# A nanobody against a DUF4248 protein from Bacteroides caccae

A tryptophan on a short strand is the landmark of this site, on a DUF4248 domain-containing protein from Bacteroides caccae. The starting nanobody runs its CDR3 along that strand, backbone to backbone, while CDR2 meets the neighboring helices and loops.

Target sequence: MKKVKEIDDEDEWSIKGFKSFSIAAVEYFPEYTSTDAAIKRMRHDIENDAQLLADLKPTHYTHKTARLSPKQQCILFTTWGPPEIKLRGHDETPENQK

Starting nanobody: QVQLVESGGGLVQAGGSLRLSCAASERTSGIAAMGWFRQAPGKEREFVAAINAYGNRTDYADSVKGRFTISRDNNKNTISLQMNSLKPEDTAVYYCAAFTASEGDDTIIIKIHWGQGTQVTVSS

In silico complex, binder last:
């Protein structure tokens, strides 16, 4: 069961500045005990999601990106939700084959 | 400010089904995810299900997996929760939630917006 940030205390918070890609990966993929495995999984999921990768292109995301700008973090949050919920991708429709 | 309007709660016998709906205000930009939480009397509000903006990523609490299905109508910015095989333990107030993210000066501002809640009561 996922737990969001303390709902009773605050309905708003902020993320300031750049975030290490490795920290984001561990947050999104906490099931991995190796930071390197979490990083590989996160890059795989970004680069195999055509819409997400297209959204990140103007931010200059590459396979070597080591830090996430606030804009990149926002794009990930919009696509995957907050890390605490950990939304999983699935193929909902056959139209993804077109 | 996002405003959420819930519908579909009510009384149902155990084993029955209900469909909850939640419509977000017409301003839909910035909503990263929407979902459902529930709160039974004397308990903390708990996660039930969530779906992302594209509608292609979902998550469920273990207690509802296989019985509940969340979906999103991208044209109306409306989510639904189809609740099947209901149990008395599912009795609670169900809250729609919307998670927004916006970019500030070197920051990302995250907000949770709550609906008013709708009562679901499952009788044995």
């Amino acid at each position: 069961m996922k737990k969001v940030k303390e709902i009773d205390d605050e309905d708003e918070w902020s993320i300031k500045g750049f975030k290490s890609f490795s920290i984001a990966a561990v947050e999104y993929f906490p099931e991995y005990t190796s930071t390197d495995a979490a990083i590989k999984r996160m890059r795989h999921d970004i680069e195999n999601d055509a819409q997400l990768l297209a959204d990140l292109k103007p931010t200059h995301y590459t396979h070597k990106t080591a830090r996430l700008s606030p804009k990149q973090q926002c794009i990930l949050f919009t696509t995957w939700g907050p890390p605490e919920i950990k939304l999983r991708g699935h193929d909902e429709t056959p139209e993804n084959q077109k | 400010q996002v405003q959420l309007v819930e519908s579909g709660g009510g009384l149902v016998q155990a084993g029955g089904s209900l469909r909850l709906s939640c419509a977000a205000s017409e301003r839909t930009s910035g909503i990263a995810a929407m979902g459902w939480f529930r709160q039974a009397p004397g308990k903390e509000r708990e996660f039930v299900a969530a779906i992302n903006a594209y509608g292609n990523r979902t998550d469920y609490a273990d207690s509802v997996k296989g019985r509940f299905t969340i979906s999103r109508d991208n044209n109306k910015n409306t989510i639904s929760l189809q609740m099947n095989s209901l149990k008395p333990e599912d009795t609670a107030v169900y809250y729609c939630a919307a998670f927004t993210a916006s970019e500030g000066d070197d920051t990302i501002i995250i907000k949770i917006h709550w609906g008013q809640g709708t009562q679901v009561t499952v009788s044995s």

The structures, and every verdict on whether binding rises, falls or holds, come from computation rather than measurement. Numbering is sequential along each chain, with no antibody scheme applied. Substitutions are always in the binder, and each round builds on the best design so far, the working design.

## 1. Thr107 to Glu and Ile108 to Val

In CDR3, Thr107 lies against the target's Ile15 and Lys16. Ile108 hydrogen-bonds to the Ile15 backbone and touches Pro70, Gln73 and Cys74.

What this pair does to predicted binding is strengthen it, and both substitutions are carried forward. Glu107 forms a salt bridge with Lys16 and a hydrogen bond to Ser14, while Val108 keeps the isoleucine's contacts. The charge pairing is a plausible cause, though neither change is tested alone.

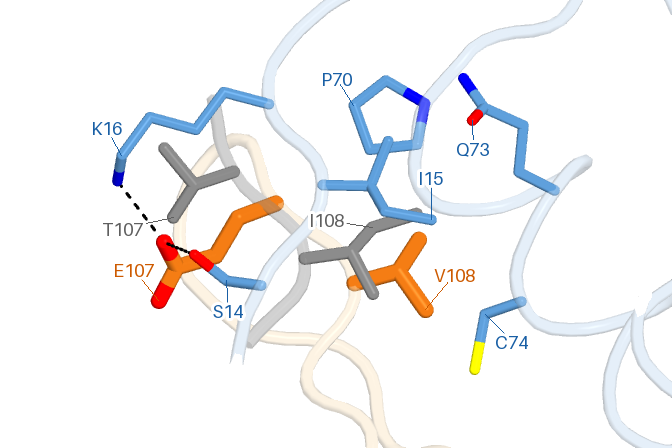
Thr107 to Glu and Ile108 to Val near Ser14, Lys16 and Cys74, with old side chains gray, new ones orange and target residues blue. Here and below, any dashes link polar atoms that lie close in one sampled model; some don't hold up in repeat predictions, and the text doesn't count them.

## 2. Ala101 to Tyr

Ala101, in CDR3, rests against the target's Phe77.

The variant's predicted affinity decreases, so alanine stays. No reliable pose emerges, and I suspect there is too little room for a ring.

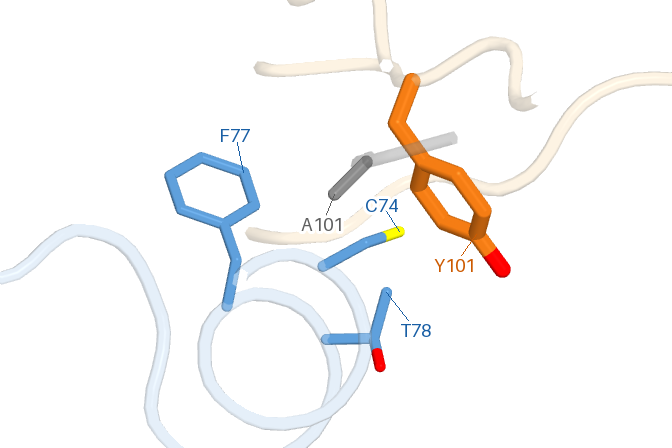
Ala101 to Tyr beside the target's Cys74, Phe77 and Thr78.

## 3. Ser29 to Asn

Ser29, in CDR1, makes no lasting contact with the target.

The modeled complex suggests that asparagine leaves binding about the same, and it is not adopted. It stays clear of the target too, which probably explains the indifference. A salt bridge appears elsewhere, between the binder's Arg57 and the target's Asp45, without evident benefit.

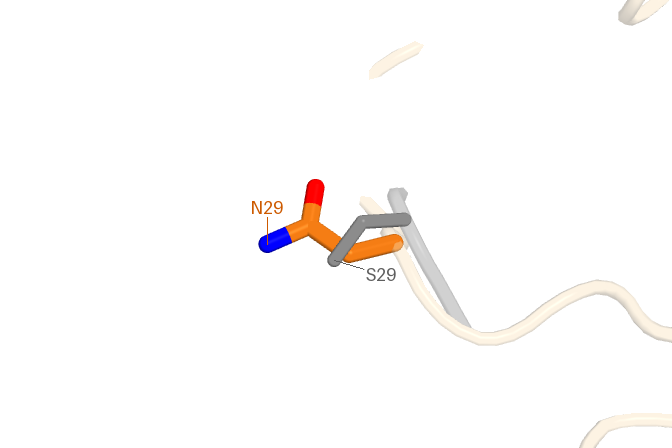
Ser29 to Asn, with the old binder laid onto the new pose and no target residue near enough to draw.

## 4. Gly30 to Ser and Asp106 to Gly

Gly30, in CDR1, has no consistent partner. Asp106, in CDR3, makes a backbone hydrogen bond with the target's Gly17.

Against the working design, the pair is predicted to give a poorer binder and is dropped. Ser30 remains off the interface, and Gly106 only grazes the target. The Gly17 bond goes, as does the one from the binder's Glu107 to Ser14, although its Glu103 gains a salt bridge with Lys71. Glycine's flexibility may fray this end of the pairing, but Ser30 could also contribute.

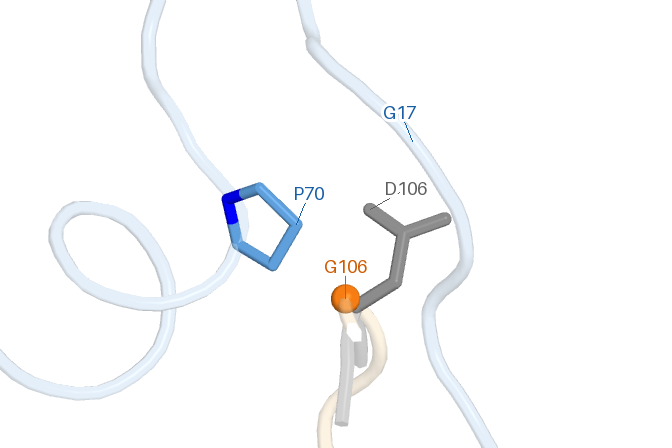
Asp106 to Gly near the target's Gly17 and Pro70.

## 5. Ser29 to Ala and Asp106 to Met

Ser29 is still away from the target, and Asp106 still bonds to the Gly17 backbone.

In the prediction, these substitutions leave binding essentially as is, and neither is kept. Ala29 finds no steady partner, while Met106 preserves the bond and reaches the target's Phe18. Position 106 seems to depend more on its backbone than on its charge.

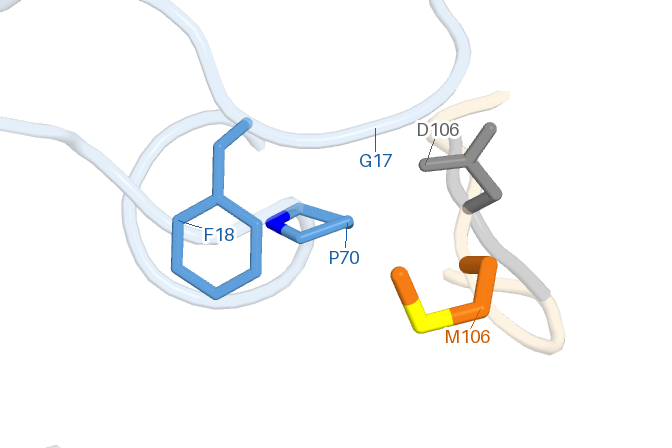
Asp106 to Met with the target's Gly17, Phe18 and Pro70.

## 6. Asp59 to Ile and Ile110 to Phe

Asp59, in CDR2, just brushes the target's Ile85. Ile110, in CDR3, bonds to the Trp13 backbone and lies against Trp13 and Phe77.

The computed affinity increases, and this becomes the working design. In a shifted pose, Ile59 meets Glu84 and Leu87, and the binder's Phe99 trades Ile85 for Leu87. Phe110 keeps the backbone bond and spans Trp13, Ile15 and Phe77. Either change could help: one removes an acid from beside hydrophobic residues and a glutamate, and the other sets a ring among aromatics.

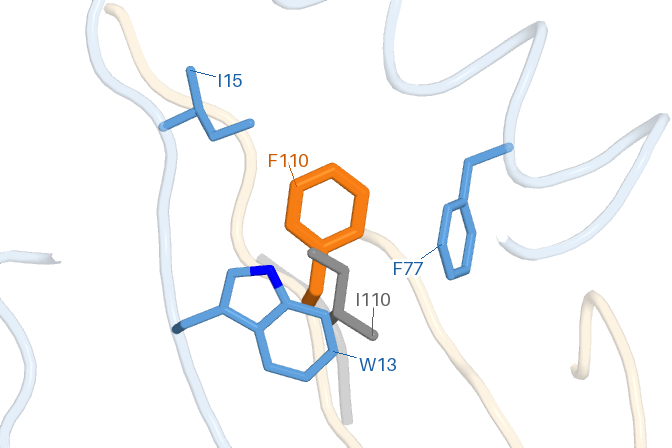
Ile110 to Phe among the target's Trp13, Ile15 and Phe77.

## 7. Phe110 to Pro

Phe110 holds the Trp13 backbone and nestles among the target's Trp13, Ile15 and Phe77.

The model suggests that proline greatly loosens binding, so it is discarded. The complex has no dependable pose. Proline lacks both the ring's reach and the amide hydrogen used in strand pairing, so it probably disrupts packing and backbone together.

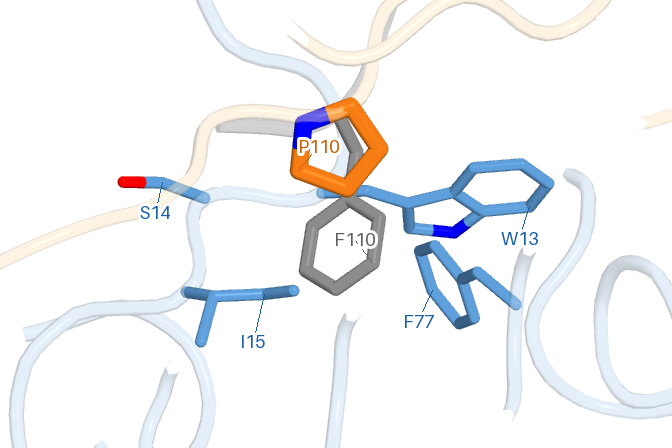
Phe110 to Pro beside the target's Trp13, Ser14, Ile15 and Phe77.

## 8. Phe110 to Met

The starting point is again Phe110, against the target's Trp13, Ile15 and Phe77.

Methionine is predicted to make a poorer binder, and phenylalanine stays. Met110 keeps the same partners and the backbone bond, but the pose moves. CDR2 gains contacts, while the binder's Ala101 leaves Phe77 and its Asp106 loses the Gly17 bond. A flexible chain may seat CDR3 less firmly than a flat ring does.

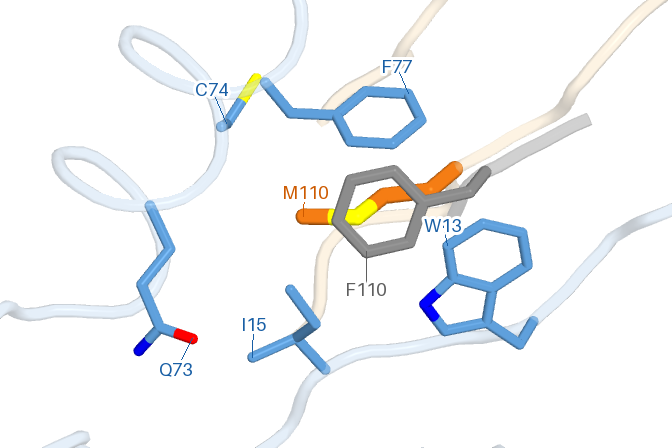
Phe110 to Met with the target's Trp13, Ile15, Gln73, Cys74 and Phe77.

## 9. Phe99 to His and Val108 to Leu

Phe99, in CDR3, contacts the target's Phe77, Pro82 and Leu87. Val108 bonds to the Ile15 backbone and sits against Pro70, Gln73 and Cys74.

The predicted effect is to weaken binding sharply, and both are dropped. There is no trustworthy pose to inspect. Histidine may be too polar for its hydrophobic surroundings, or leucine may fit badly where the β-branched isoleucine and valine both sit.

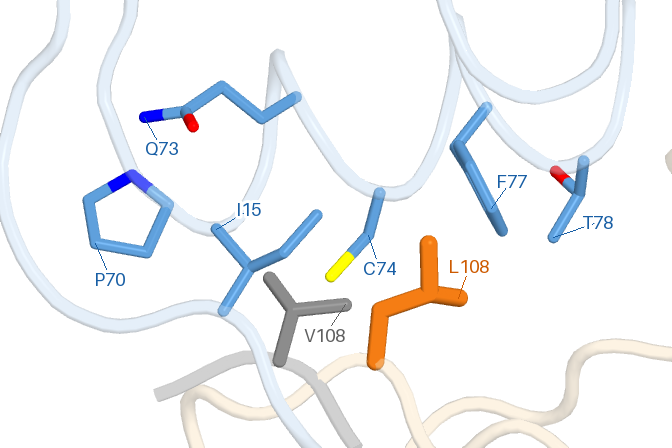
Val108 to Leu near the target's Ile15, Pro70, Gln73 and Cys74.

## 10. Ala32 to Gln and Ile112 to Arg

Ala32, in CDR1, touches the target's Phe77 and Thr78. Ile112, in CDR3, bonds to the Asp11 backbone and leans on Trp13.

The variant's predicted affinity falls, and it is set aside. Gln32 adds a hydrogen bond to Thr78, and Arg112 keeps the backbone bond and forms a salt bridge with Asp11, but gives up the Trp13 contact. The new polar interactions may not repay the lost hydrophobic cover, though the glutamine could share the blame.

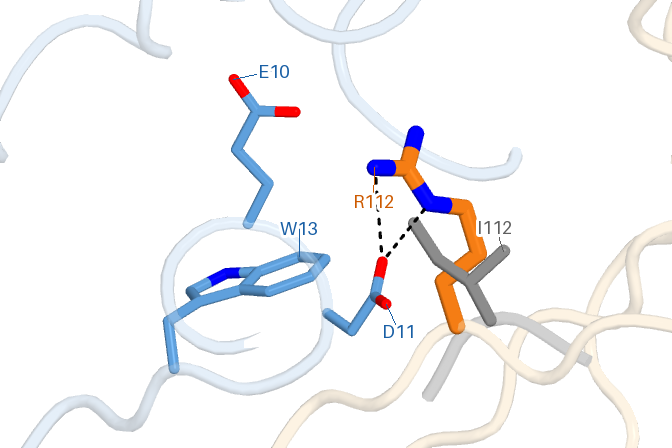
Ile112 to Arg beside the target's Glu10, Asp11 and Trp13.

## 11. Phe99 to Tyr and Glu103 to Asp

Phe99 sits among the target's Phe77, Pro82 and Leu87, and Glu103, also in CDR3, rests against Lys71.

The modeled complex points to much looser binding, so neither is kept. Tyr99 has the same neighbors and Asp103 forms a salt bridge with Lys71. However, the pose shifts, and the binder's Asp106 and Val108 lose Gly17 and Gln73 respectively. The hydroxyl may be awkward in a hydrophobic patch, or the shorter acid may distort the loop.

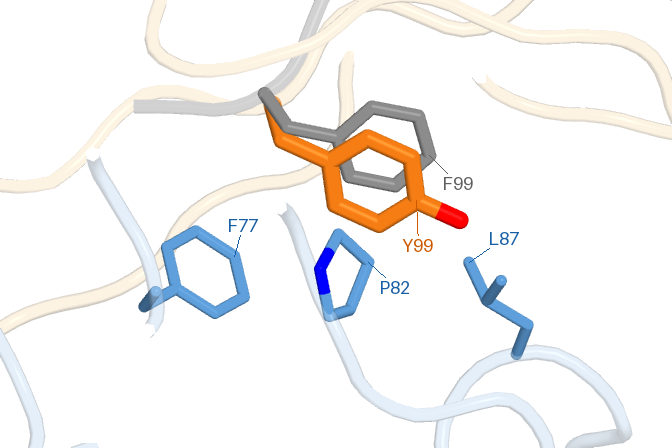
Phe99 to Tyr among the target's Phe77, Pro82 and Leu87.

## 12. Arg57 to Glu and Val108 to Ser

Arg57, in CDR2, lies against the target's Tyr28 and Trp80 and hydrogen-bonds to the backbone of Trp80 and Pro82. Val108 bonds to Ile15 and touches Pro70, Gln73 and Cys74.

Against the working design, this is predicted to be a far poorer binder, and it is dropped. No convincing pose is found. Glutamate cannot donate arginine's hydrogen bonds, and serine offers little hydrophobic surface, so either might account for it.

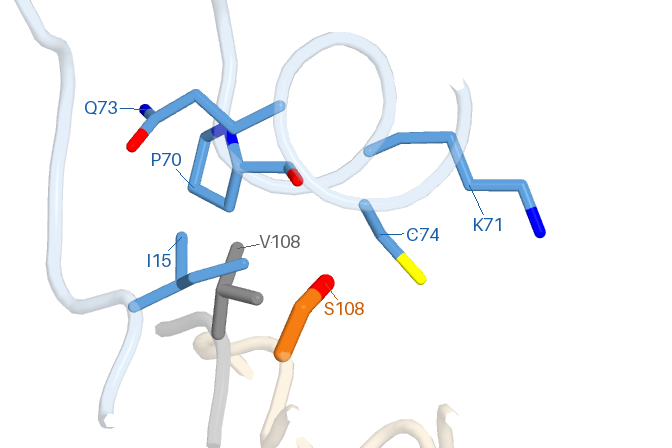
Val108 to Ser near the target's Ile15, Pro70, Gln73 and Cys74.

## 13. Ile59 to Tyr and Phe110 to Val

Ile59 touches the target's Glu84 and Leu87, while Phe110 spans Trp13, Ile15 and Phe77.

What the pair does to computed binding is weaken it severely, and the working design stands. The model cannot place the binder with confidence. Valine may underfill the space beside Trp13, or tyrosine may crowd Leu87.

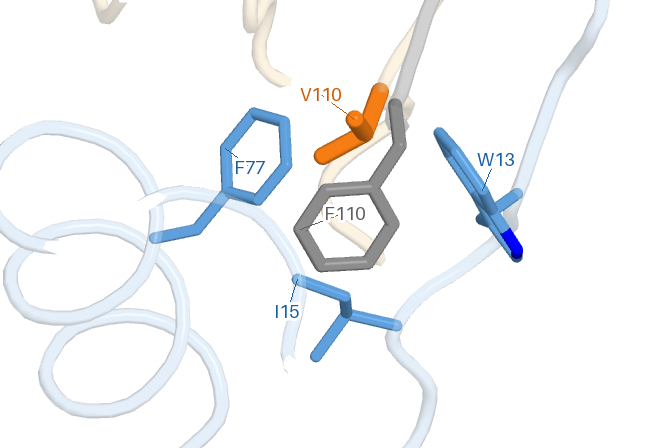
Phe110 to Val with the target's Trp13, Ile15 and Phe77.

## 14. Tyr54 to Arg

Tyr54, in CDR2, lies against the target's Thr79.

The variant's predicted affinity increases greatly, and it becomes the working design. Arg54 gives up Thr79 for a salt bridge with the target's Asp49. This substitution comes alone, so the credit is its own, and the likely reason is a long, positive side chain reaching an acid that tyrosine leaves unpaired.

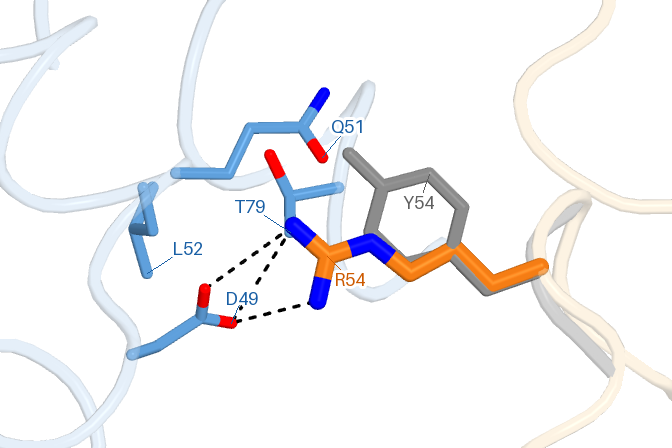
Tyr54 to Arg near the target's Asp49, Gln51, Leu52 and Thr79.

## 15. Arg54 to Phe and Glu103 to Asp

Arg54 pairs with the target's Asp49, and Glu103 rests against Lys71.

The model suggests far looser binding, and both are dropped. Phe54 returns to Thr79, as tyrosine did, and Asp103 has no stable partner. Losing the salt bridge is probably costly. The Gly17 bond and Gln73 contact also vanish, as in round 11, which casts suspicion on Asp103 too.

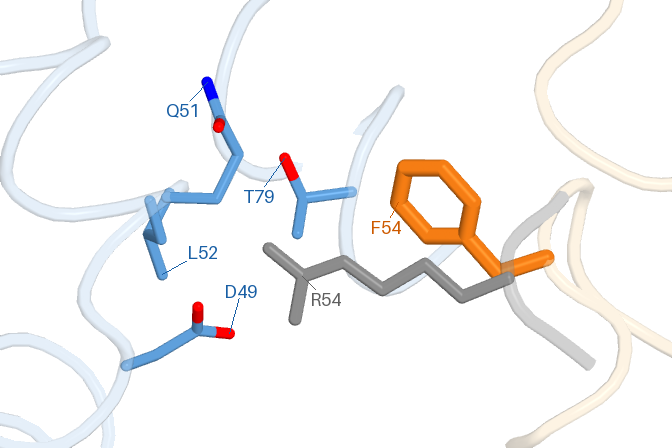
Arg54 to Phe near the target's Asp49, Gln51, Leu52 and Thr79.

## 16. Glu103 to Asp and Phe110 to Asn

Glu103 touches the target's Lys71, and Phe110 contacts Trp13, Ile15 and Phe77.

The pair is predicted to leave a much poorer binder and is not kept. Asp103 forms a salt bridge with Lys71. Asn110 retains the backbone bond and touches Trp13 and Phe77, but loses Ile15. A small polar amide probably suits this hydrophobic cluster badly, though Asp103 may contribute.

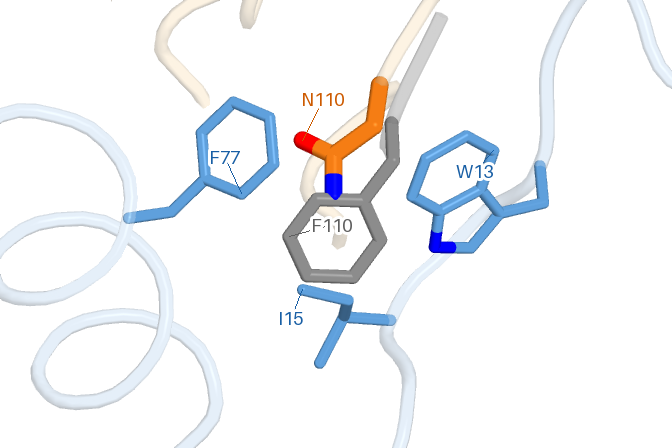
Phe110 to Asn with the target's Trp13, Ile15 and Phe77.

## What this target wants

The best design is that of round 14, carrying Tyr54 to Arg, Asp59 to Ile, Thr107 to Glu, Ile108 to Val and Ile110 to Phe. It is predicted to bind far better than the start, with a confidently modeled interface.

Final nanobody: QVQLVESGGGLVQAGGSLRLSCAASERTSGIAAMGWFRQAPGKEREFVAAINARGNRTIYADSVKGRFTISRDNNKNTISLQMNSLKPEDTAVYYCAAFTASEGDDEVIFKIHWGQGTQVTVSS

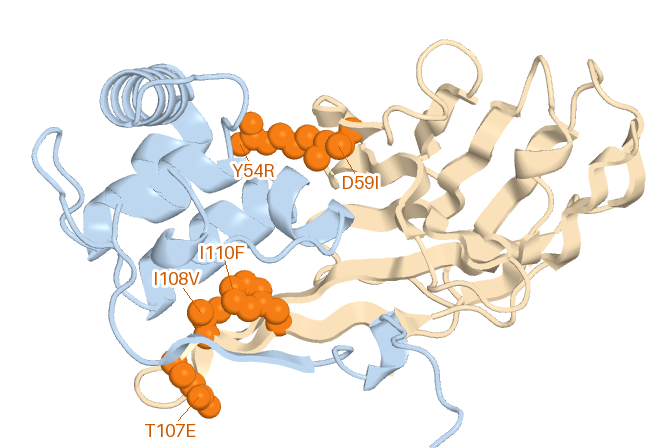
The whole final complex, with the target pale blue, the binder pale orange and side chains that differ from the start as orange spheres.

The predictions favor a CDR3 whose backbone, at positions 106, 108, 110 and 112, pairs with the target's Gly17, Ile15, Trp13 and Asp11. They favor hydrophobic side chains along it: valine or isoleucine at 108, phenylalanine at 110 and isoleucine at 112. Around the target's Phe77, they favor alanine at 101 and phenylalanine at 99.

In CDR2, the clearest predicted gain is arginine at 54, facing Asp49. The favored design also has arginine at 57 against Trp80, isoleucine at 59 against Leu87, and CDR3's glutamate at 107 beside Lys16, though none is tested alone. Positions 29 and 106 appear to allow some variety.

The predictions argue against proline or methionine at 110 and a bulky ring at 101. Less certainly, since they come only in pairs, they disfavor glycine at 106, aspartate at 103, and polar replacements at 99, 108, 110 and 112. A new salt bridge does not appear to compensate when the strand pairing or its hydrophobic packing suffers.